# Mutations in a nanobody modelled against an acyl carrier protein

The starting design is a 119-residue nanobody that sits with its three CDR loops against a largely helical face of an acyl carrier protein from Streptomycetaceae. The structures and binding effects described here may be plausible, but all are computed and none is measured.

Target: MTEHPTTTAGLTPDVEDLLVRELRVKPEALAADATLEEAGLDSLSLVELSVMLSELLDSKVSEDEIHDARTVGGLAVLVENKRRGR

Starting nanobody: EVQLLESGGGLVQPGGSLRLSCAASGRIGLILLMAWFRQAPGKERELVSEITFTGRTDYADSVKGRFTISRDNSKNTLYLQMNSLKPEDTAVYYCNANIIKRGRLGEYWGQGTLVTVSS

This is the structural model for those sequences.
């Protein structure tokens, strides 16, 4: 993970680290218009991501919300919305 | 404060076994990637093995087939089963973890436990 903000689809470094290191998403698959499925996230991965994001953001992030984001870019928007609502 | 405490090091003959433990304590939100590192005298610290929150493992080539990493998430404890020990495994072994605490992701290290493999 780089120390500098590398805005891949709008993801912050900590969220990108969860995807890459914990869920083994390849960094090159994190294009903003990539669907979560194209990035390699299946139904189980969305459950796991829900747990990790809820803890990281100190806010409930449901798997339905993640699913409804559809894309990596949509996920980035969801994350930013949760941070603003704190 | 989050603390990582290693135990289980000691002196063992070549071919012997040891089991290292690392207990995480304090106010912890979620423990993510956990790892064992080691540092032999005069050498750089090296990754021995790691295990993700989801249970995926990786090993350094020098320990594959001899060492097994595991974790017990109910006890926030990491283990390293070390079999068929060789003199070149002599090192201080460090526990390392990525931990979310109060919405922040951080990296934590234990103080280390010495493993000596000598005939």
């Amino acid at each position: 993970m780089t120390e500098h903000p590398t805005t891949t689809a709008g993801l912050t470094p900590d969220v990108e680290d969860l995807l890459v290191r914990e869920l083994r998403v390849k960094p090159e698959a994190l294009a903003a218009d990539a669907t979560l499925e194209e990035a390699g996230l299946d139904s189980l991965s969305l459950v796991e991501l829900s747990v990790m994001l809820s803890e990281l953001l100190d806010s409930k992030v449901s798997e339905d919300e993640i699913h409804d984001a559809r894309t990596v870019g949509g996920l980035a928007v969801l994350v930013e919305n949760k941070r603003r609502g704190r | 404060e989050v603390q990582l405490l290693e135990s289980g090091g000691g002196l063992v003959q070549p071919g012997g076994s040891l089991r290292l433990s690392c207990a995480a304590s304090g106010r912890i939100g979620l423990i993510l990637l956990m790892a064992w590192f080691r540092q032999a005298p005069g050498k750089e610290r090296e990754l021995v093995s790691e295990i993700t929150f989801t249970g995926r493992t990786d090993y350094a080539d020098s320990v594959k087939g001899r060492f097994t990493i595991s974790r017990d998430n109910s006890k926030n404890t990491l283990y390293l089963q070390m079999n068929s020990l060789k003199p070149e495994d002599t090192a201080v072994y460090y526990c390392n973890a990525n931990i979310i605490k109060r919405g922040r992701l951080g990296e934590y290290w234990g103080q280390g436990t010495l493993v000596t493999v000598s005939s």

Numbering is sequential along each chain, without an antibody scheme. In CDR1, L30 lies against target M52 and E55, L32 against E22 and M52, and L33 against R21, with a backbone hydrogen bond to E22. In CDR2, T52 touches target E22, F53 rests on V51 and makes a backbone hydrogen bond to E22, T54 meets E48, and R56 meets R24. In CDR3, I100 covers target E55 and L56.

Mutations are always in the binder. Each mutant is made from and compared with the parent sequence, the best design up to that point.

## L33T and T54F

This pair is predicted to be harmless but no real help, so the parent sequence stays. T33 gives up leucine's contact with target R21 for an extra hydrogen bond to E22, and the larger F54 reaches V51 as well as E48. Binder N98 gains a hydrogen bond to E22 while F53 loses one, so gains and losses may cancel.

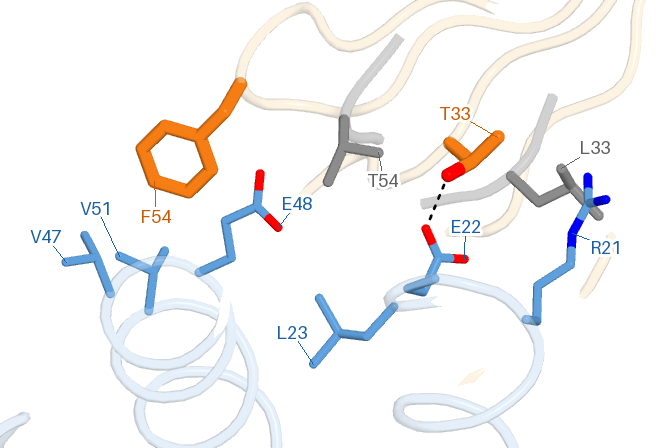
L33T and T54F near target R21, E22, E48 and V51, with old side chains gray, new ones orange and target residues blue. Only one of the repeated predictions is pictured each time, with dashes for its possible hydrogen bonds; some don't hold up in repeat predictions, and the text doesn't count them.

## R56S and N98L

The modelled interaction gets much weaker, and the mutant has no reliable placement. Serine is probably too short to replace arginine against target R24. Leucine puts a nonpolar group where N98 grazed the charged target residues D17 and R21. Either could be responsible.

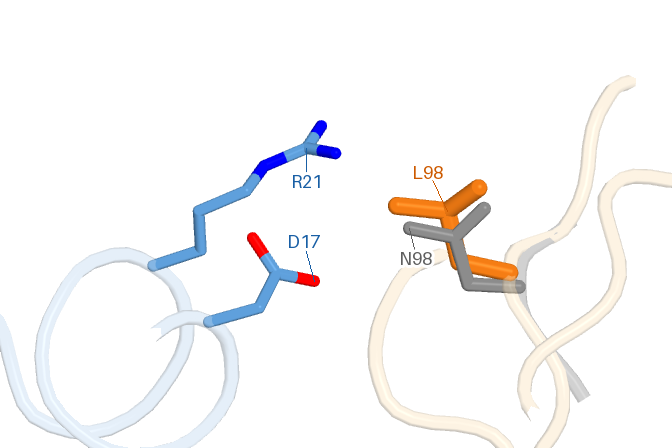
N98L beside target D17 and R21, with the mutant laid onto the parent's pose.

## G29Y and T54K

Together these are predicted to be harmful, and the binding mode becomes uncertain. Tyrosine adds bulk where glycine only brushed target E55. Lysine might be expected to pair with target E48, which T54 touched, but the opposite charge brings this mutant no net benefit.

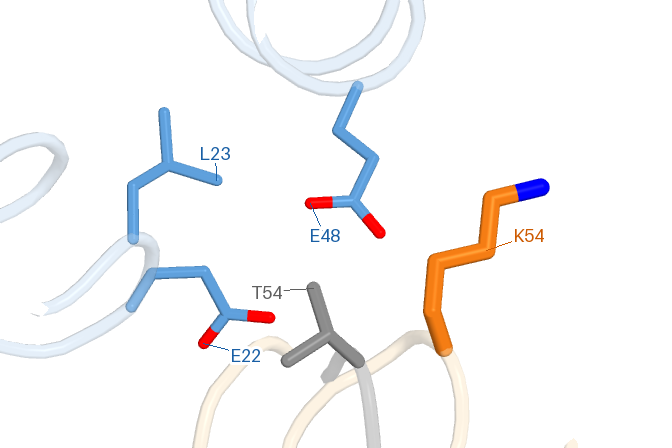
T54K near target E22, L23 and E48.

## T52Y and N98R

These mutations are predicted to be very harmful, leaving no dependable pose. T52 sat against target E22, where a tyrosine ring may not fit. Arginine at 98 would face both the acidic D17 and the basic R21 of the target, so its contribution is hard to judge.

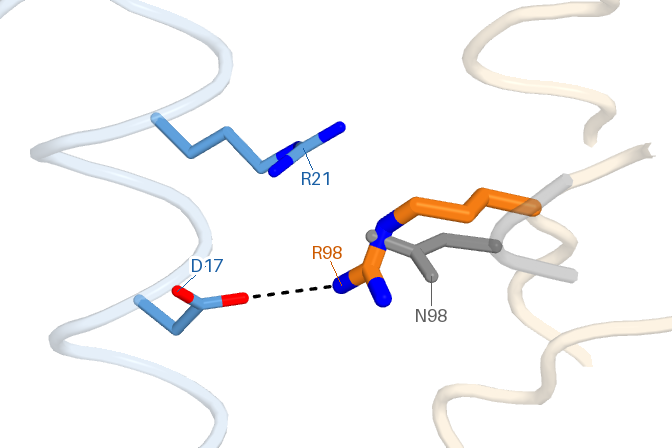
N98R beside target D17 and R21.

## G103E and L105F

With this CDR3 pair the modelled interaction weakens sharply, and no clear pose emerges. G103 lay at the fringe of target E55 and L56, where a new carboxylate could be repelled by E55. L105 only skimmed target D14, D17 and L56, and a rigid ring may suit that edge poorly.

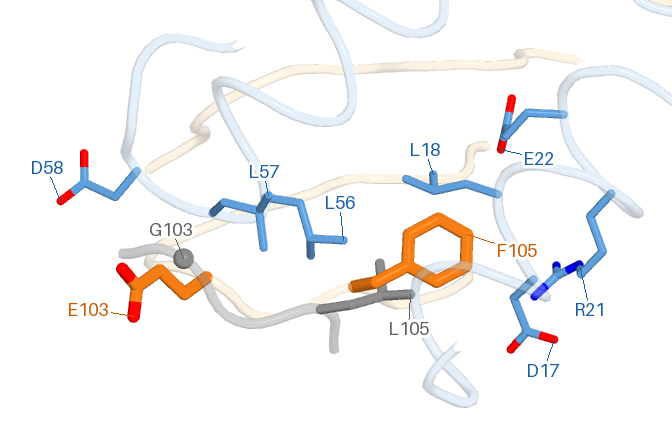
L105F and G103E near target D17, L18, R21 and L56.

## G29S and L30K

The modelled interaction gets weaker, and the binder's position is unresolved. L30 covered target M52 and E55. Lysine could complement the glutamate but is a poor partner for methionine, while serine may restrict the loop at the formerly flexible G29.

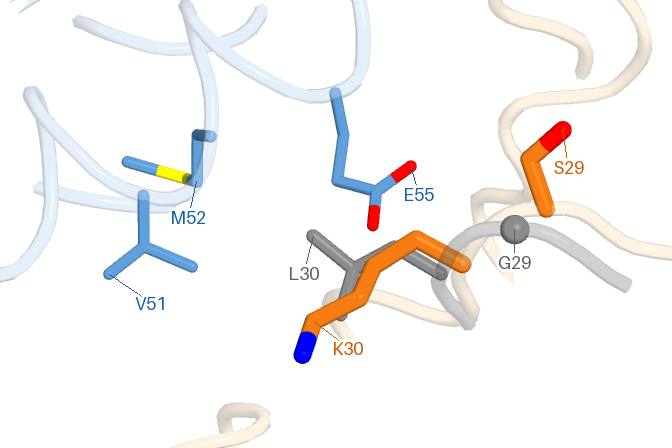
L30K and G29S near target V51, M52 and E55.

## G29L and L30D

A large loss of binding is predicted, with no trustworthy pose. Aspartate removes leucine's hydrophobic contact with target M52 and brings negative charge toward E55. Leucine at 29, a position that scarcely reached the target, evidently does not compensate.

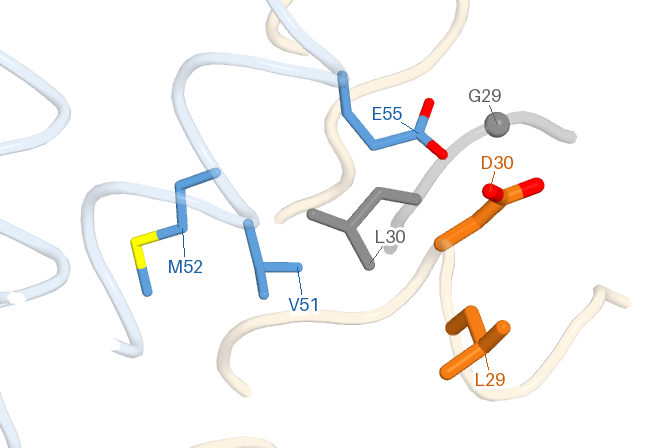
L30D and G29L near target V51, M52 and E55.

## T54F and D58N

The modelled interaction gets stronger, and this mutant becomes the parent sequence. Where threonine touched only target E48, phenylalanine spreads across E48, V51 and M52, plausibly burying more hydrophobic surface. Binder N58 skims target R24 just as the aspartate did. The ring offers the more visible explanation, but it brought no gain alongside L33T, so D58N may matter too.

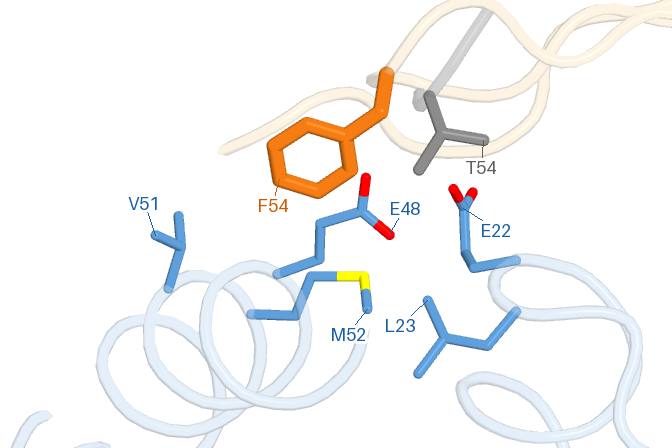
T54F against target E48, V51 and M52.

## L32W and L105K

This combination is predicted to be strongly harmful, and the mutant cannot be placed with confidence. L32 fitted against target E22 and M52, a spot that tryptophan may overfill. L105 now rests on target D14 and D17 in the parent, yet offering those acids a lysine does not rescue the pair.

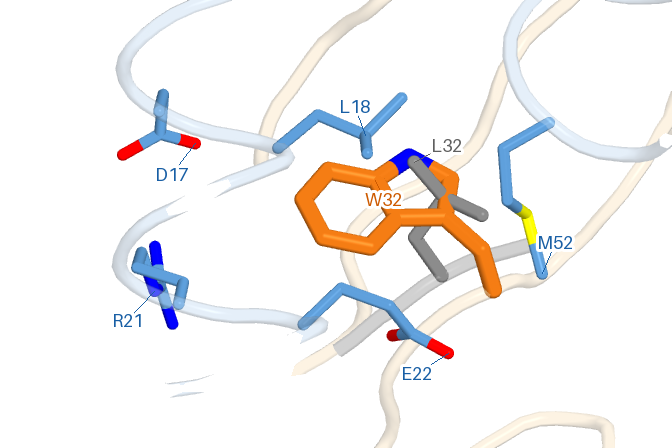
L32W near target L18, E22 and M52.

## T57N and G103E

Here the modelled interaction is far weaker, with no settled pose. T57 hydrogen-bonded to target R24 through its backbone, which asparagine could in principle do too. G103E, which again puts an acid near target E55, is common to two large losses, although it is not tested alone.

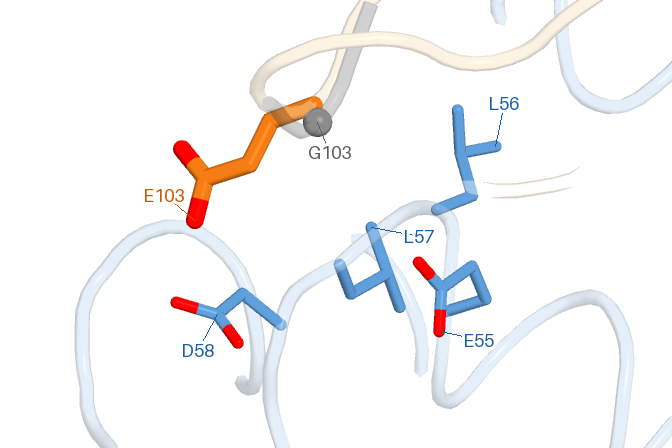
G103E near target E55, L56 and D58.

## F53L and N98R

These two are predicted to be helpful, and both enter the parent sequence. L53 keeps phenylalanine's backbone hydrogen bond to target E22. R98 lies along target R21, which asparagine hardly reached, and the added contact may outweigh the closeness of like charges. The earlier loss with N98R may therefore have come from T52Y, though the background also differs.

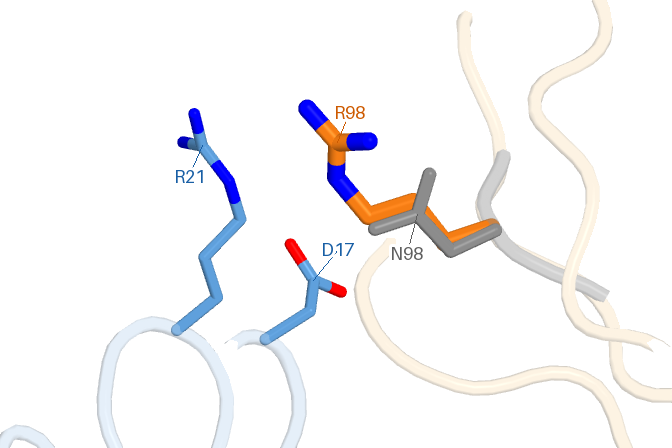
N98R beside target D17 and R21.

## F54N and I100L

The modelled interaction becomes much weaker and the pose unreliable. Small, polar asparagine is unlikely to replace the ring over target E48, V51 and M52. Leucine at 100 stays hydrophobic but branches differently, which could also disturb the fit on target E55 and L56.

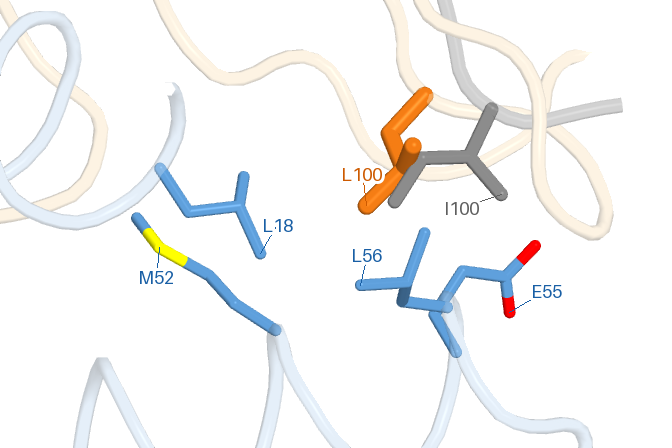
I100L near target M52, E55 and L56.

## F54A and L105K

This mutant is predicted to bind far less well and finds no convincing pose. Alanine removes the ring that covered target E48, V51 and M52, while lysine again replaces the leucine on D14 and D17. Both changes strip hydrophobic surface, and their shares cannot be separated.

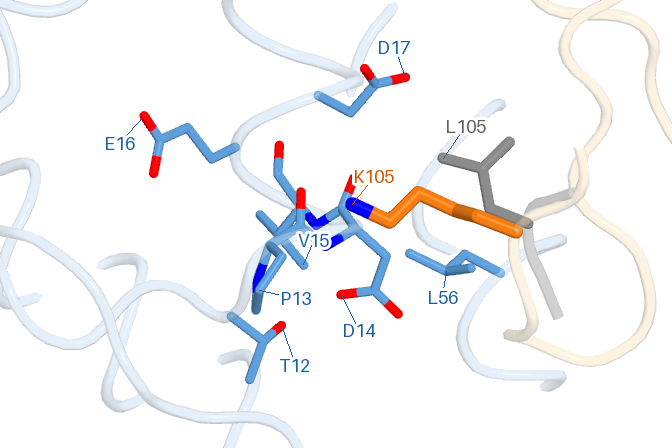
L105K near target D14 and D17, with the mutant laid onto the parent's pose.

## L33T and K101T

The modelled interaction strengthens, and both mutations are carried forward. T33 again trades contact with target R21 for a second hydrogen bond to E22. Elsewhere, binder L30 reaches target V51, F54 reaches V47, and R98 forms a salt bridge with E22. Position 101 has no lasting target contact before or after. Since L33T gave no gain with T54F earlier, its value may depend on R98, or K101T may act indirectly.

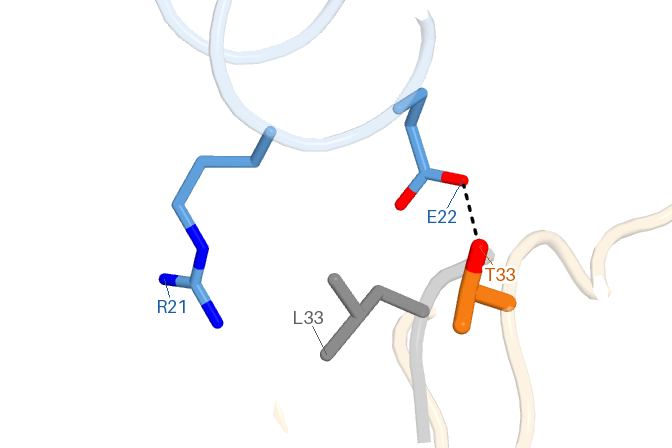
L33T beside target R21 and E22.

## L32Y and R56E

The pair is predicted to be severely harmful, leaving the pose undetermined. In the parent, R56 hydrogen-bonds to the backbone of target E22 and forms a salt bridge with E48, so glutamate would swap attraction for repulsion. Tyrosine, like tryptophan, may crowd the site L32 fills against target E22 and M52.

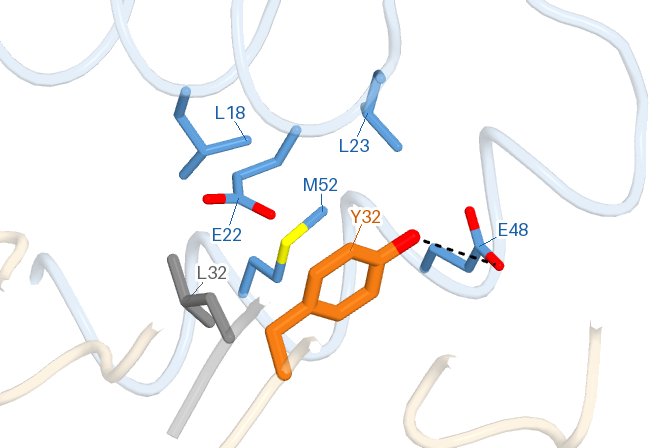
L32Y near target L18, E22 and M52.

## G29R and L32V

Despite a defined pose, the modelled interaction gets much weaker. Unlike glycine, R29 forms salt bridges with the target's E55 and D58, and V32 still touches E22 and M52. Binder I100 and L105 also gain contacts with target M52 and L18. However, T33 loses its backbone bond to target E22 and R56 its salt bridge with E48, suggesting that these central bonds matter more than additions at the rim.

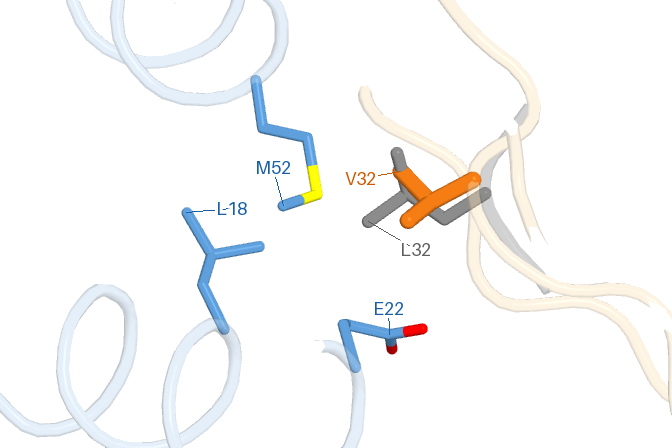
L32V against target L18, E22 and M52.

## G29Y and L30H

These CDR1 mutations are predicted to do great harm, and no credible pose remains. The more polar histidine replaces a leucine spanning target V51, M52 and E55, probably a poor exchange on this partly hydrophobic patch. Tyrosine again takes the place of the glycine beside E55.

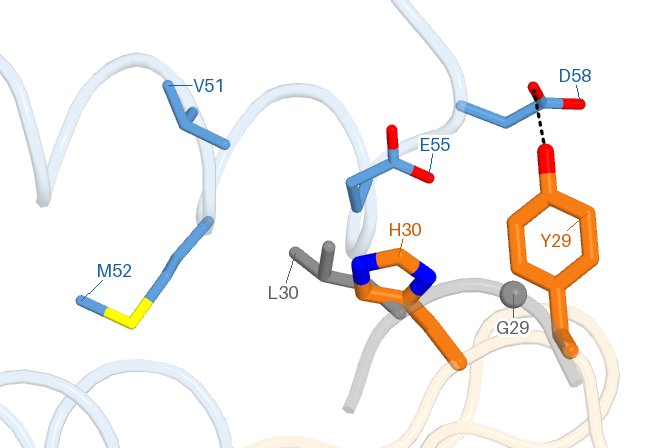
L30H and G29Y near target V51, M52 and E55.

## T33V and R56A

A much weaker interaction is predicted, so the parent sequence is retained. Valine resembles threonine in shape but lacks the hydroxyl, and keeps only the backbone bond to target E22. Alanine loses arginine's bonds to target E22 and E48 and merely grazes R24. Binder L32, T52 and L53 pick up contacts, but L30 leaves target V51, F54 leaves V47, and E50 loses its salt bridge with R24.

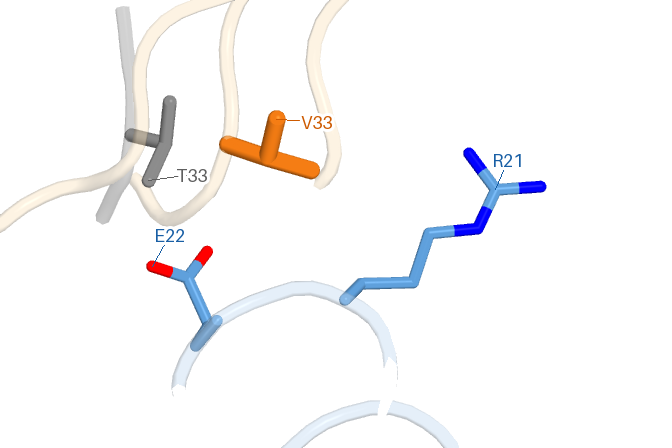
T33V beside target R21 and E22.

## The resulting design

The best design carries L33T, F53L, T54F, D58N, N98R and K101T. It is predicted to bind far better than the start, with moderate confidence in the modelled interface.

Final nanobody: EVQLLESGGGLVQPGGSLRLSCAASGRIGLILTMAWFRQAPGKERELVSEITLFGRTNYADSVKGRFTISRDNSKNTLYLQMNSLKPEDTAVYYCNARIITRGRLGEYWGQGTLVTVSS

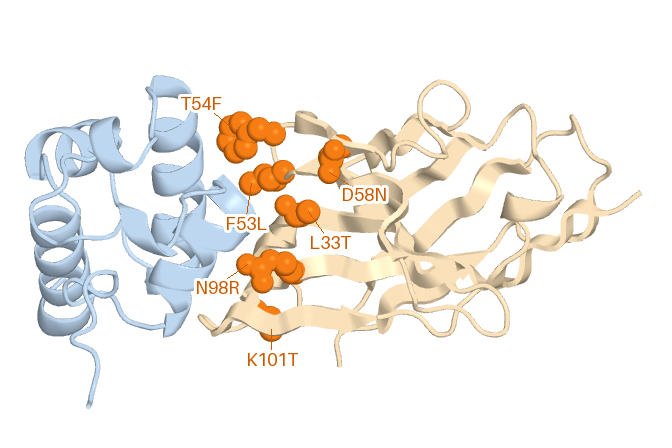
The final complex, with the target pale blue, the binder pale orange and side chains that differ from the start as orange spheres.

## What the target asks of a binder

The predictions favor a polar network centred on target E22. It draws on a small hydroxyl side chain at binder position 33 and on arginines at 56 and 98, which also pair with target E48 and D17, respectively. Binder E50 and E107 complement target R24 and R21.

Beside this network, the models favor hydrophobic cover for the target helix running from V47 to L56: leucines at binder positions 30 and 32, phenylalanine at 54 and isoleucine at 100. Leucine at 105 rests on target D17.

Because mutations come in pairs, the cautions are inferences. The predictions disfavor charged or polar residues at 30, resizing L32, shrinking F54, and replacing R56, L105 or the glycines at 29 and 103. Although the target is acidic, adding positive charge is no general route to stronger predicted binding, particularly when the bonds around E22 and E48 are lost.